Designing a minibinder for UPF0237 protein DBY32_05990

What does the binder have to cover? Picture a sheet of strands with a helix beside it: oily side chains lie in the middle, with amides and a few charges around them. The target is the bacterial UPF0237 protein DBY32_05990, and the binder is a helical minibinder of 63 residues.

Target sequence: MRIVVTIVGKDRVGIIARVSNVLAEHNINILNINQNIMDGFFNMVLIANMENADLQLDKLKEVFNTLGEELGVEARVQSEDIFTAMHRI

Starting binder sequence: SMMPEIARVALKQFKQGDPALLIVAVYNLLLDKDNGGLTEKELEEVMGPDDFKEFIDFIKKNQ

Structure prediction before any mutation:
Amino acid sequence: MRIVVTIVGKDRVGIIARVSNVLAEHNINILNINQNIMDGFFNMVLIANMENADLQLDKLKEVFNTLGEELGVEARVQSEDIFTAMHRI
Amino acid sequence: SMMPEIARVALKQFKQGDPALLIVAVYNLLLDKDNGGLTEKELEEVMGPDDFKEFIDFIKKNQ
């Protein structure tokens, strides 16, 4: 199953490293990263493969919600299927 | 809430031609009411009516 991780908020040193470490700790491969910094805001959207993950999507959403609170940013994990449905019509 | 600031950044990213996946993902975040998102009316108020229309038209084209 592929997922989309969205991180948006005030730019903080080490956000990418923290996100990458969390995904690696749960055996989740990053496939693609898009990022931009604008007006002091960090915006990152990445696609990952959780086929071999050691936890379920609902738990991963909780992990990233907690990480977002710790970093002071908005962090969300969604199934890629939501985005594919938006693109089909 | 940072949602109004995020919305202004998303509009700038849209206008500079950032990838559609990035724009759509941030749009979904902005309207996620269960996690402090904005209504569409609130998003329009932040962006202005003309920019909001262009932004929403772009979102619809990428569905």

On the target's strands, V8, M38, F41, V45 and I47 offer grease, while N34, N36 and N43 offer amides. K10 and R76 bring positive charge, D39 and E74 negative. Alongside lie F83 and the helix residues I82, A85 and M86. Everything here, structures and outcomes alike, is computed, and nothing has been measured. The starting binder has no reliable predicted pose, so its first contacts are unknown. Each candidate is compared with the working design, which changes only when a candidate is predicted to beat it.

1. Q: What's the verdict on A25R, in the binder's second helix, together with N35K, in a loop after it? A: Unfavourable, with weaker predicted binding. The working design stays as it was. Neither version gives a trustworthy pose, so no contact explains the result. Both mutations add positive charge, and the pair can't tell us which one matters.

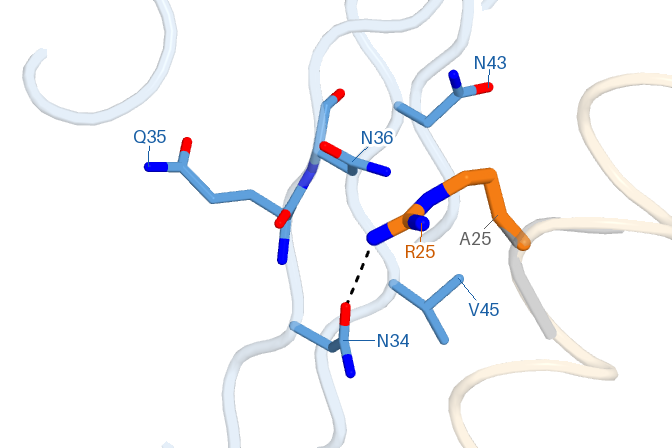
Close-up of A25R, with the old binder laid onto the new pose: old side chain gray, new one orange, and target residues N34, Q35, N36, N43 and V45 blue. Throughout, dashed lines are the polar contacts of just the one model drawn; some don't hold up in repeat predictions, and the text doesn't count them.

2. Q: What's V26I, in the binder's second helix, likely to do to binding? A: Likely nothing, by the prediction. The working design is kept. With no dependable pose before or after, the contacts are silent. The mutation is mild, one oily side chain giving way to a slightly larger one, which may be why little changes.

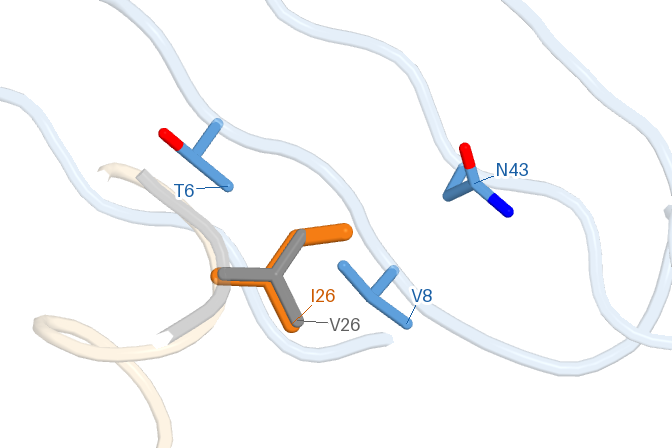
Close-up of V26I near target residues T6, V8 and N43.

3. Q: For a short answer, if you would be so kind: what is the expected effect of N35W, in the binder's loop after helix 2? A: It is expected to diminish binding, and the working design stands. Asparagine is small and polar, tryptophan large and aromatic. Where either one sits can't be said with confidence, so the cause stays open.

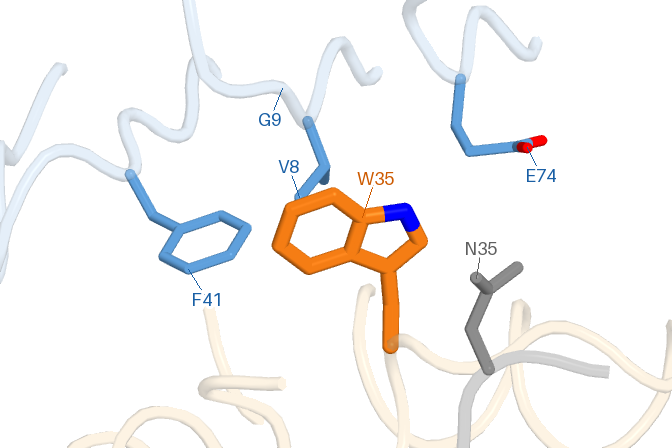
Close-up of N35W, with the old binder laid onto the new pose, near target residues V8, G9, F41 and E74.

4. Q: What's the verdict on D18E, in the loop before the binder's second helix, together with N28Y, within that helix? A: Favourable: predicted binding improves, and this candidate becomes the working design. A confident pose now appears. E18 hydrogen-bonds to the target's N36, and Y28 lies against I82 and F83. An aromatic ring plausibly suits that oily spot better than an amide does, but the mutations came together, so neither earns the credit alone.

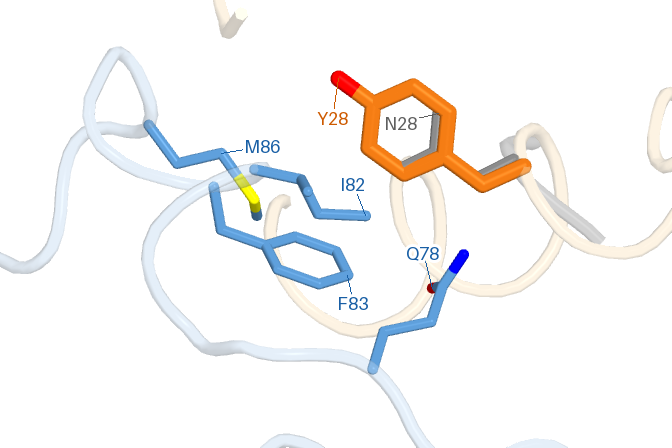
Close-up of N28Y near target residues Q78, I82, F83 and M86.

5. Q: What's N35W likely to do to binding now that the working design carries E18 and Y28? A: Likely diminish it, again by prediction, so the working design is unchanged. N35 rests on the target's R76 and hydrogen-bonds to it through its own backbone. With W35 the confident pose is gone. The bulky ring may not fit where the small asparagine does.

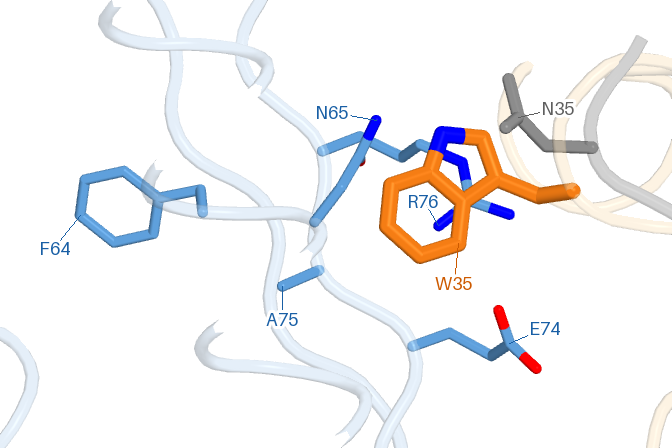
Close-up of N35W, with the variant laid onto the earlier design's pose, near target residues F64, N65, E74, A75 and R76.

6. Q: A short answer once more, please: what is the expected effect of L29Y, in the binder's second helix? A: It is expected to diminish binding, and L29 stays. That leucine touches the target's V8, E74 and R76. With tyrosine no reliable pose remains, so its new contacts can't be read. Tyrosine's extra size and its hydroxyl may be unwelcome here.

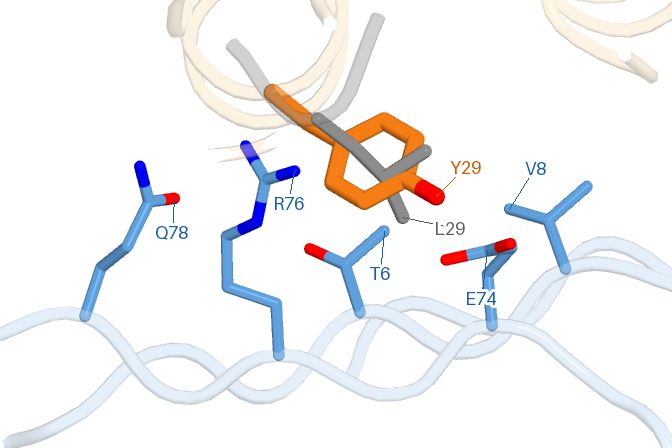
Close-up of L29Y near target residues T6, V8, E74, R76 and Q78.

7. Q: What's the verdict on K33Q, in the loop after the binder's second helix? A: Strongly favourable: predicted binding improves by a large margin, and Q33 joins the working design. Yet neither K33 nor Q33 holds a steady contact with the target. Elsewhere, Y28 gains a hydrogen bond to the backbone of I82, and Q63 gains one, backbone to backbone, with A85. How losing a positive charge in this loop would bring that about, the contacts don't say.

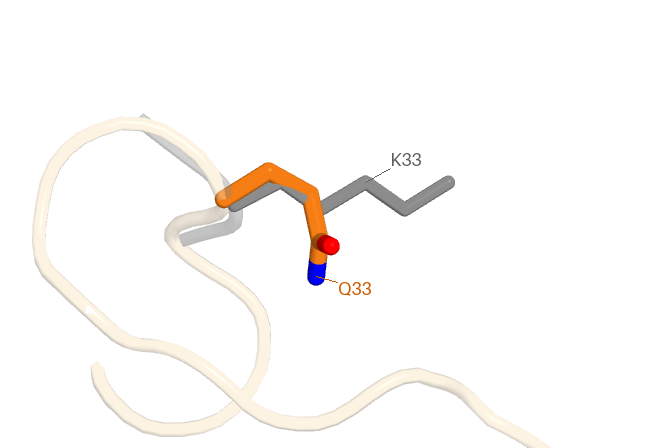
Close-up of K33Q, with no target residue close enough to be drawn.

8. Q: What's L22I, in the binder's second helix, likely to do to binding when paired with N62S, in its last helix? A: Likely nothing, the prediction says, and the working design stays. Residue 22 keeps its touch on the target's V45 and adds N34. N62 had only a light touch on A85, M86 and I89, and S62 has no steady one. Leucine and isoleucine are similarly oily, which fits the small effect.

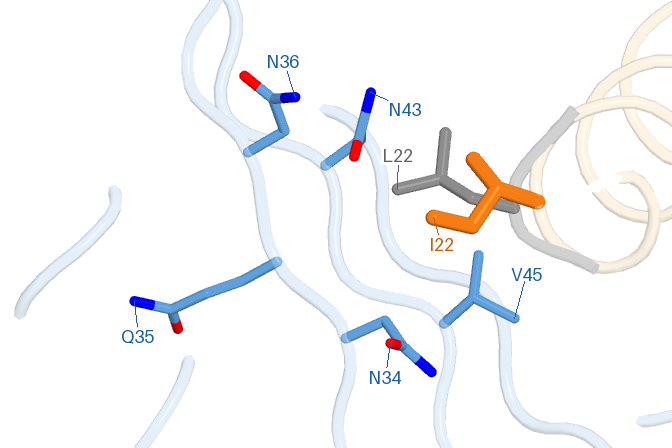
Close-up of L22I near target residues N34, Q35, N36, N43 and V45.

9. Q: In brief, what is the expected effect of M2L with V9I, both in the binder's first helix? A: It is expected to diminish binding, so M2 and V9 stay. M2 lies against the target's K10 and F41, and L2 only grazes them. I9 keeps V9's contacts with M38 and F41 and adds D39. The shorter leucine may reach less well than methionine, though the pair leaves the blame unassigned.

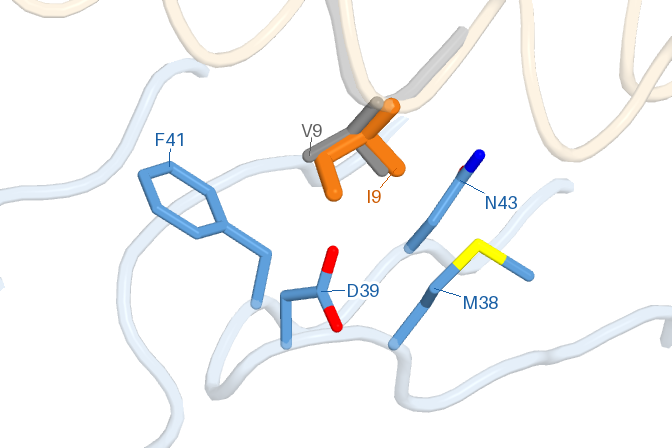
Close-up of V9I near target residues M38, D39, F41 and N43.

10. Q: What's the verdict on I6L, in the binder's first helix, with Q63H, at its very end? A: Clearly unfavourable, with much weaker predicted binding. The working design is retained. I6 sits on the target's V8 and F41, while Q63 pairs with A85 backbone to backbone. The candidate loses its confident pose altogether, so the contacts can't show which mutation does the harm.

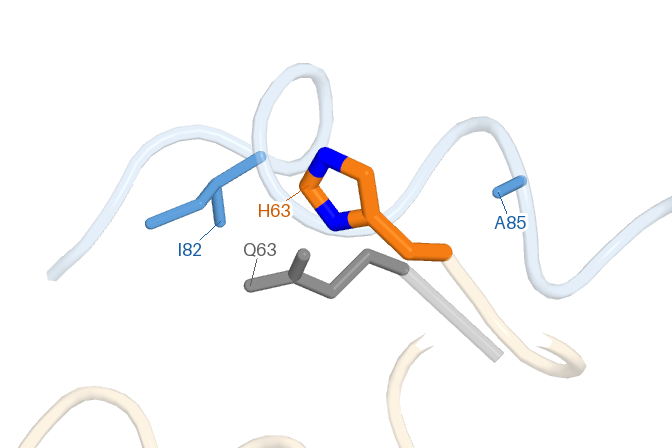
Close-up of Q63H near target residues I82 and A85.

11. Q: What's M3H, in the binder's first helix, likely to do to binding alongside N62L, in its last? A: Likely diminish it, as modelled, and neither mutation is kept. H3 still touches the target's E74, as M3 does, and L62 lies more firmly against M86. But V9 loses M38, and Y28 loses its hydrogen bond to I82. Those losses may outweigh the gain at L62, and the two mutations can't be separated.

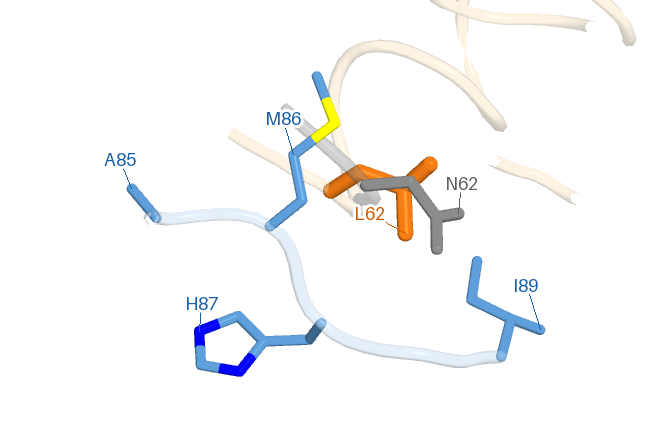
Close-up of N62L near target residues A85, M86, H87 and I89.

12. Q: A short answer, if you would: what is the expected effect of L21E, in the binder's second helix? A: It is expected to diminish binding greatly, and L21 remains. This leucine meets the target's V4, V45, I47 and F83, an oily group. E21 keeps only a faint touch on N34 and V45. A charged side chain is probably a poor match for such greasy surroundings.

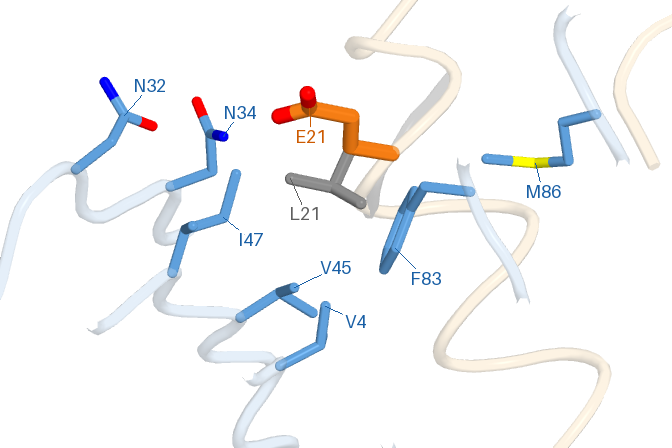
Close-up of L21E near target residues V4, N32, N34, V45, I47, F83 and M86.

13. Q: What's the verdict on Q13M, in the binder's first helix? A: Strongly favourable: predicted binding improves by a large margin, and M13 enters the working design. Q13 hydrogen-bonds to the target's N36 and N43 and touches M38. M13 gives up those bonds but still rests on M38 and N43, while L22 gains M44 and P19 gains N34. An oily side chain next to M38 may be worth more here than the amide's hydrogen bonds.

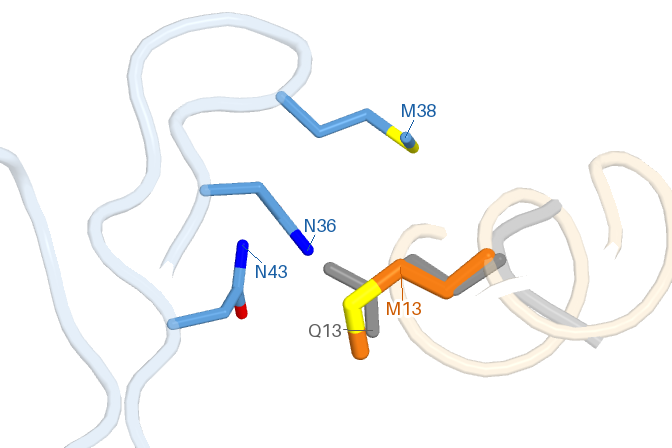
Close-up of Q13M near target residues N36, M38 and N43.

14. Q: What's M3H likely to do to binding when it comes with P19Y, in the loop before the binder's second helix? A: Likely diminish it, by prediction, so M3 and P19 stay. H3 has only a light hold on the target's E74 and R76. Y19 keeps P19's contact with N34 and even adds V45. More contact at position 19 doesn't rescue the pair, and the contacts don't settle which mutation costs more.

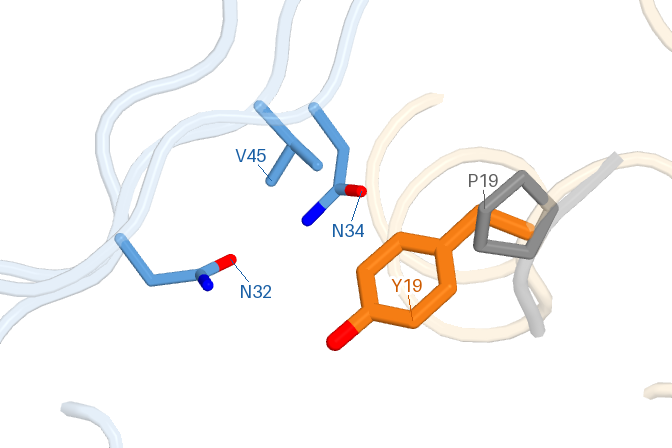
Close-up of P19Y near target residues N32, N34 and V45.

15. Q: Briefly, what is the expected effect of L21H, in the binder's second helix? A: It is expected to diminish binding greatly, and the working design holds. L21 now touches the target's V45, I47, F83 and M86. H21 gains a hydrogen bond to N34 and keeps M86, but loses the other three. Like glutamate before it, histidine is probably too polar for this oily pocket.

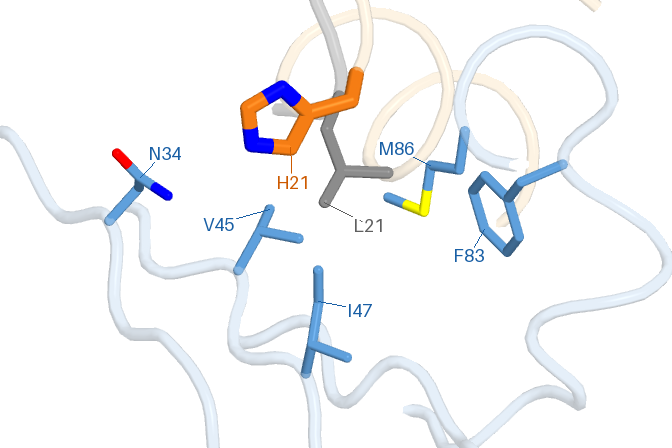
Close-up of L21H near target residues N34, V45, I47, F83 and M86.

16. Q: What's the verdict on M13F, in the binder's first helix? A: Clearly unfavourable, with much weaker predicted binding, so M13 stays. F13 keeps the target's M38 and N43 and even adds N36. Nearby, though, P19 loses N34 and L22 loses M44. The bulkier, stiffer ring may disturb its neighbours in a way flexible methionine does not.

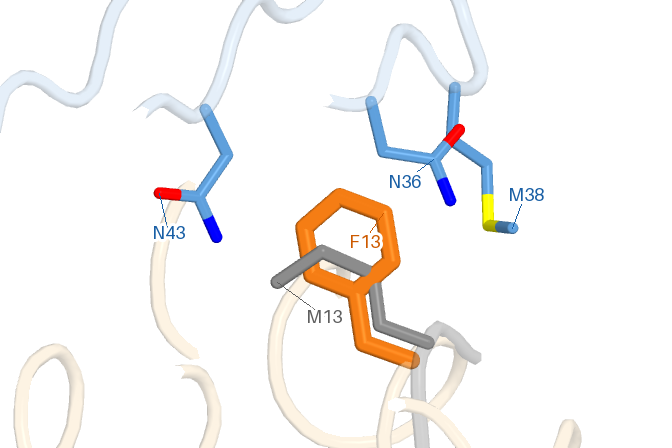
Close-up of M13F near target residues N36, M38 and N43.

17. Q: What's K12Y, in the binder's first helix, likely to do to binding? A: Likely diminish it greatly, the prediction says, and K12 is kept. K12 forms a salt bridge with the target's D39 and also lies along M38. Y12 keeps M38 alone. Tyrosine carries no positive charge to answer the aspartate, which probably accounts for much of the loss.

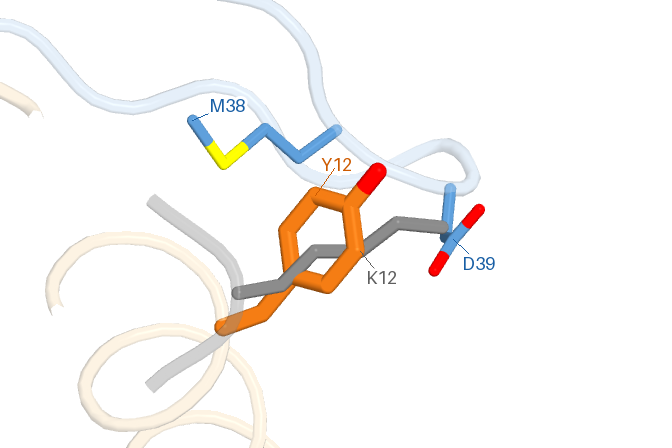
Close-up of K12Y near target residues M38 and D39.

18. Q: One more short answer, please: what is the expected effect of P19K, in the loop before the binder's second helix, with L22N, inside that helix? A: It is expected to diminish binding, and both residues stay as they were. K19 only skims the target's N32 and N34. N22 holds V45 but lets go of N43 and M44, and Y28 loses its hydrogen bond to I82. Polar asparagine may suit V45 and M44 less well than leucine, but the pair hides each share.

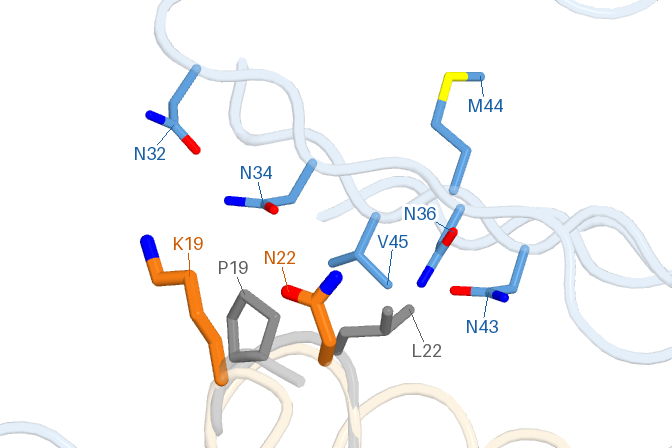
Close-up of L22N and P19K near target residues N32, N34, N36, N43, M44 and V45.

The best design overall is therefore the one carrying D18E, N28Y, K33Q and Q13M. It is predicted to bind far better than the start, and its modelled interface is confident.

Final binder sequence: SMMPEIARVALKMFKQGEPALLIVAVYYLLLDQDNGGLTEKELEEVMGPDDFKEFIDFIKKNQ

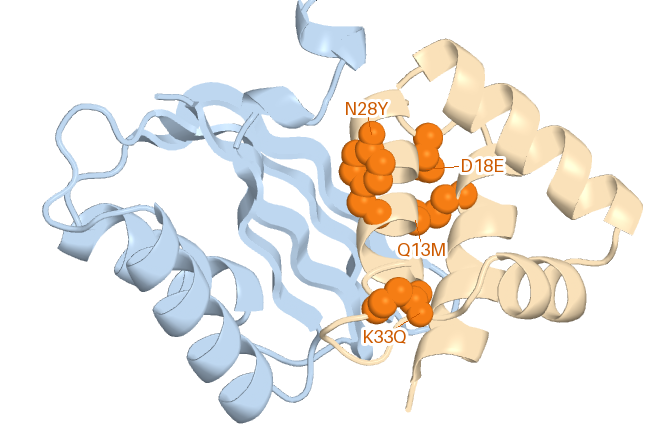
The whole final complex, with the target pale blue, the binder pale orange, and the side chains that differ from the start shown as orange spheres.

So what does this target want from a binder? The predictions favor an oily core on helix 2. L21 is the clearest case: facing V45, I47, F83 and M86, it loses badly to both glutamate and histidine. Position 22 seems content with leucine or isoleucine, while asparagine there is doubtful, having been tried only in a pair. L29 is favored over tyrosine.

On helix 1, position 13 favors flexible, oily methionine over glutamine, and phenylalanine fares far worse. Position 12 needs a positive charge for D39, so keep the lysine. M2, M3, I6 and V9 lie along the target's strands, and the pairs that altered them all did worse, though none shows which change was to blame.

Around the edges, E18 reaches N36 and Y28 reaches I82 and F83, a promising couple whose separate shares are unknown. Keep N35 small, since tryptophan is disfavored there in both settings. Glutamine is strongly favored at 33, for reasons the contacts don't reveal. Above all, avoid placing charged or polar groups against the V45, I47 and F83 patch, and don't assume that an extra contact or hydrogen bond means better predicted binding.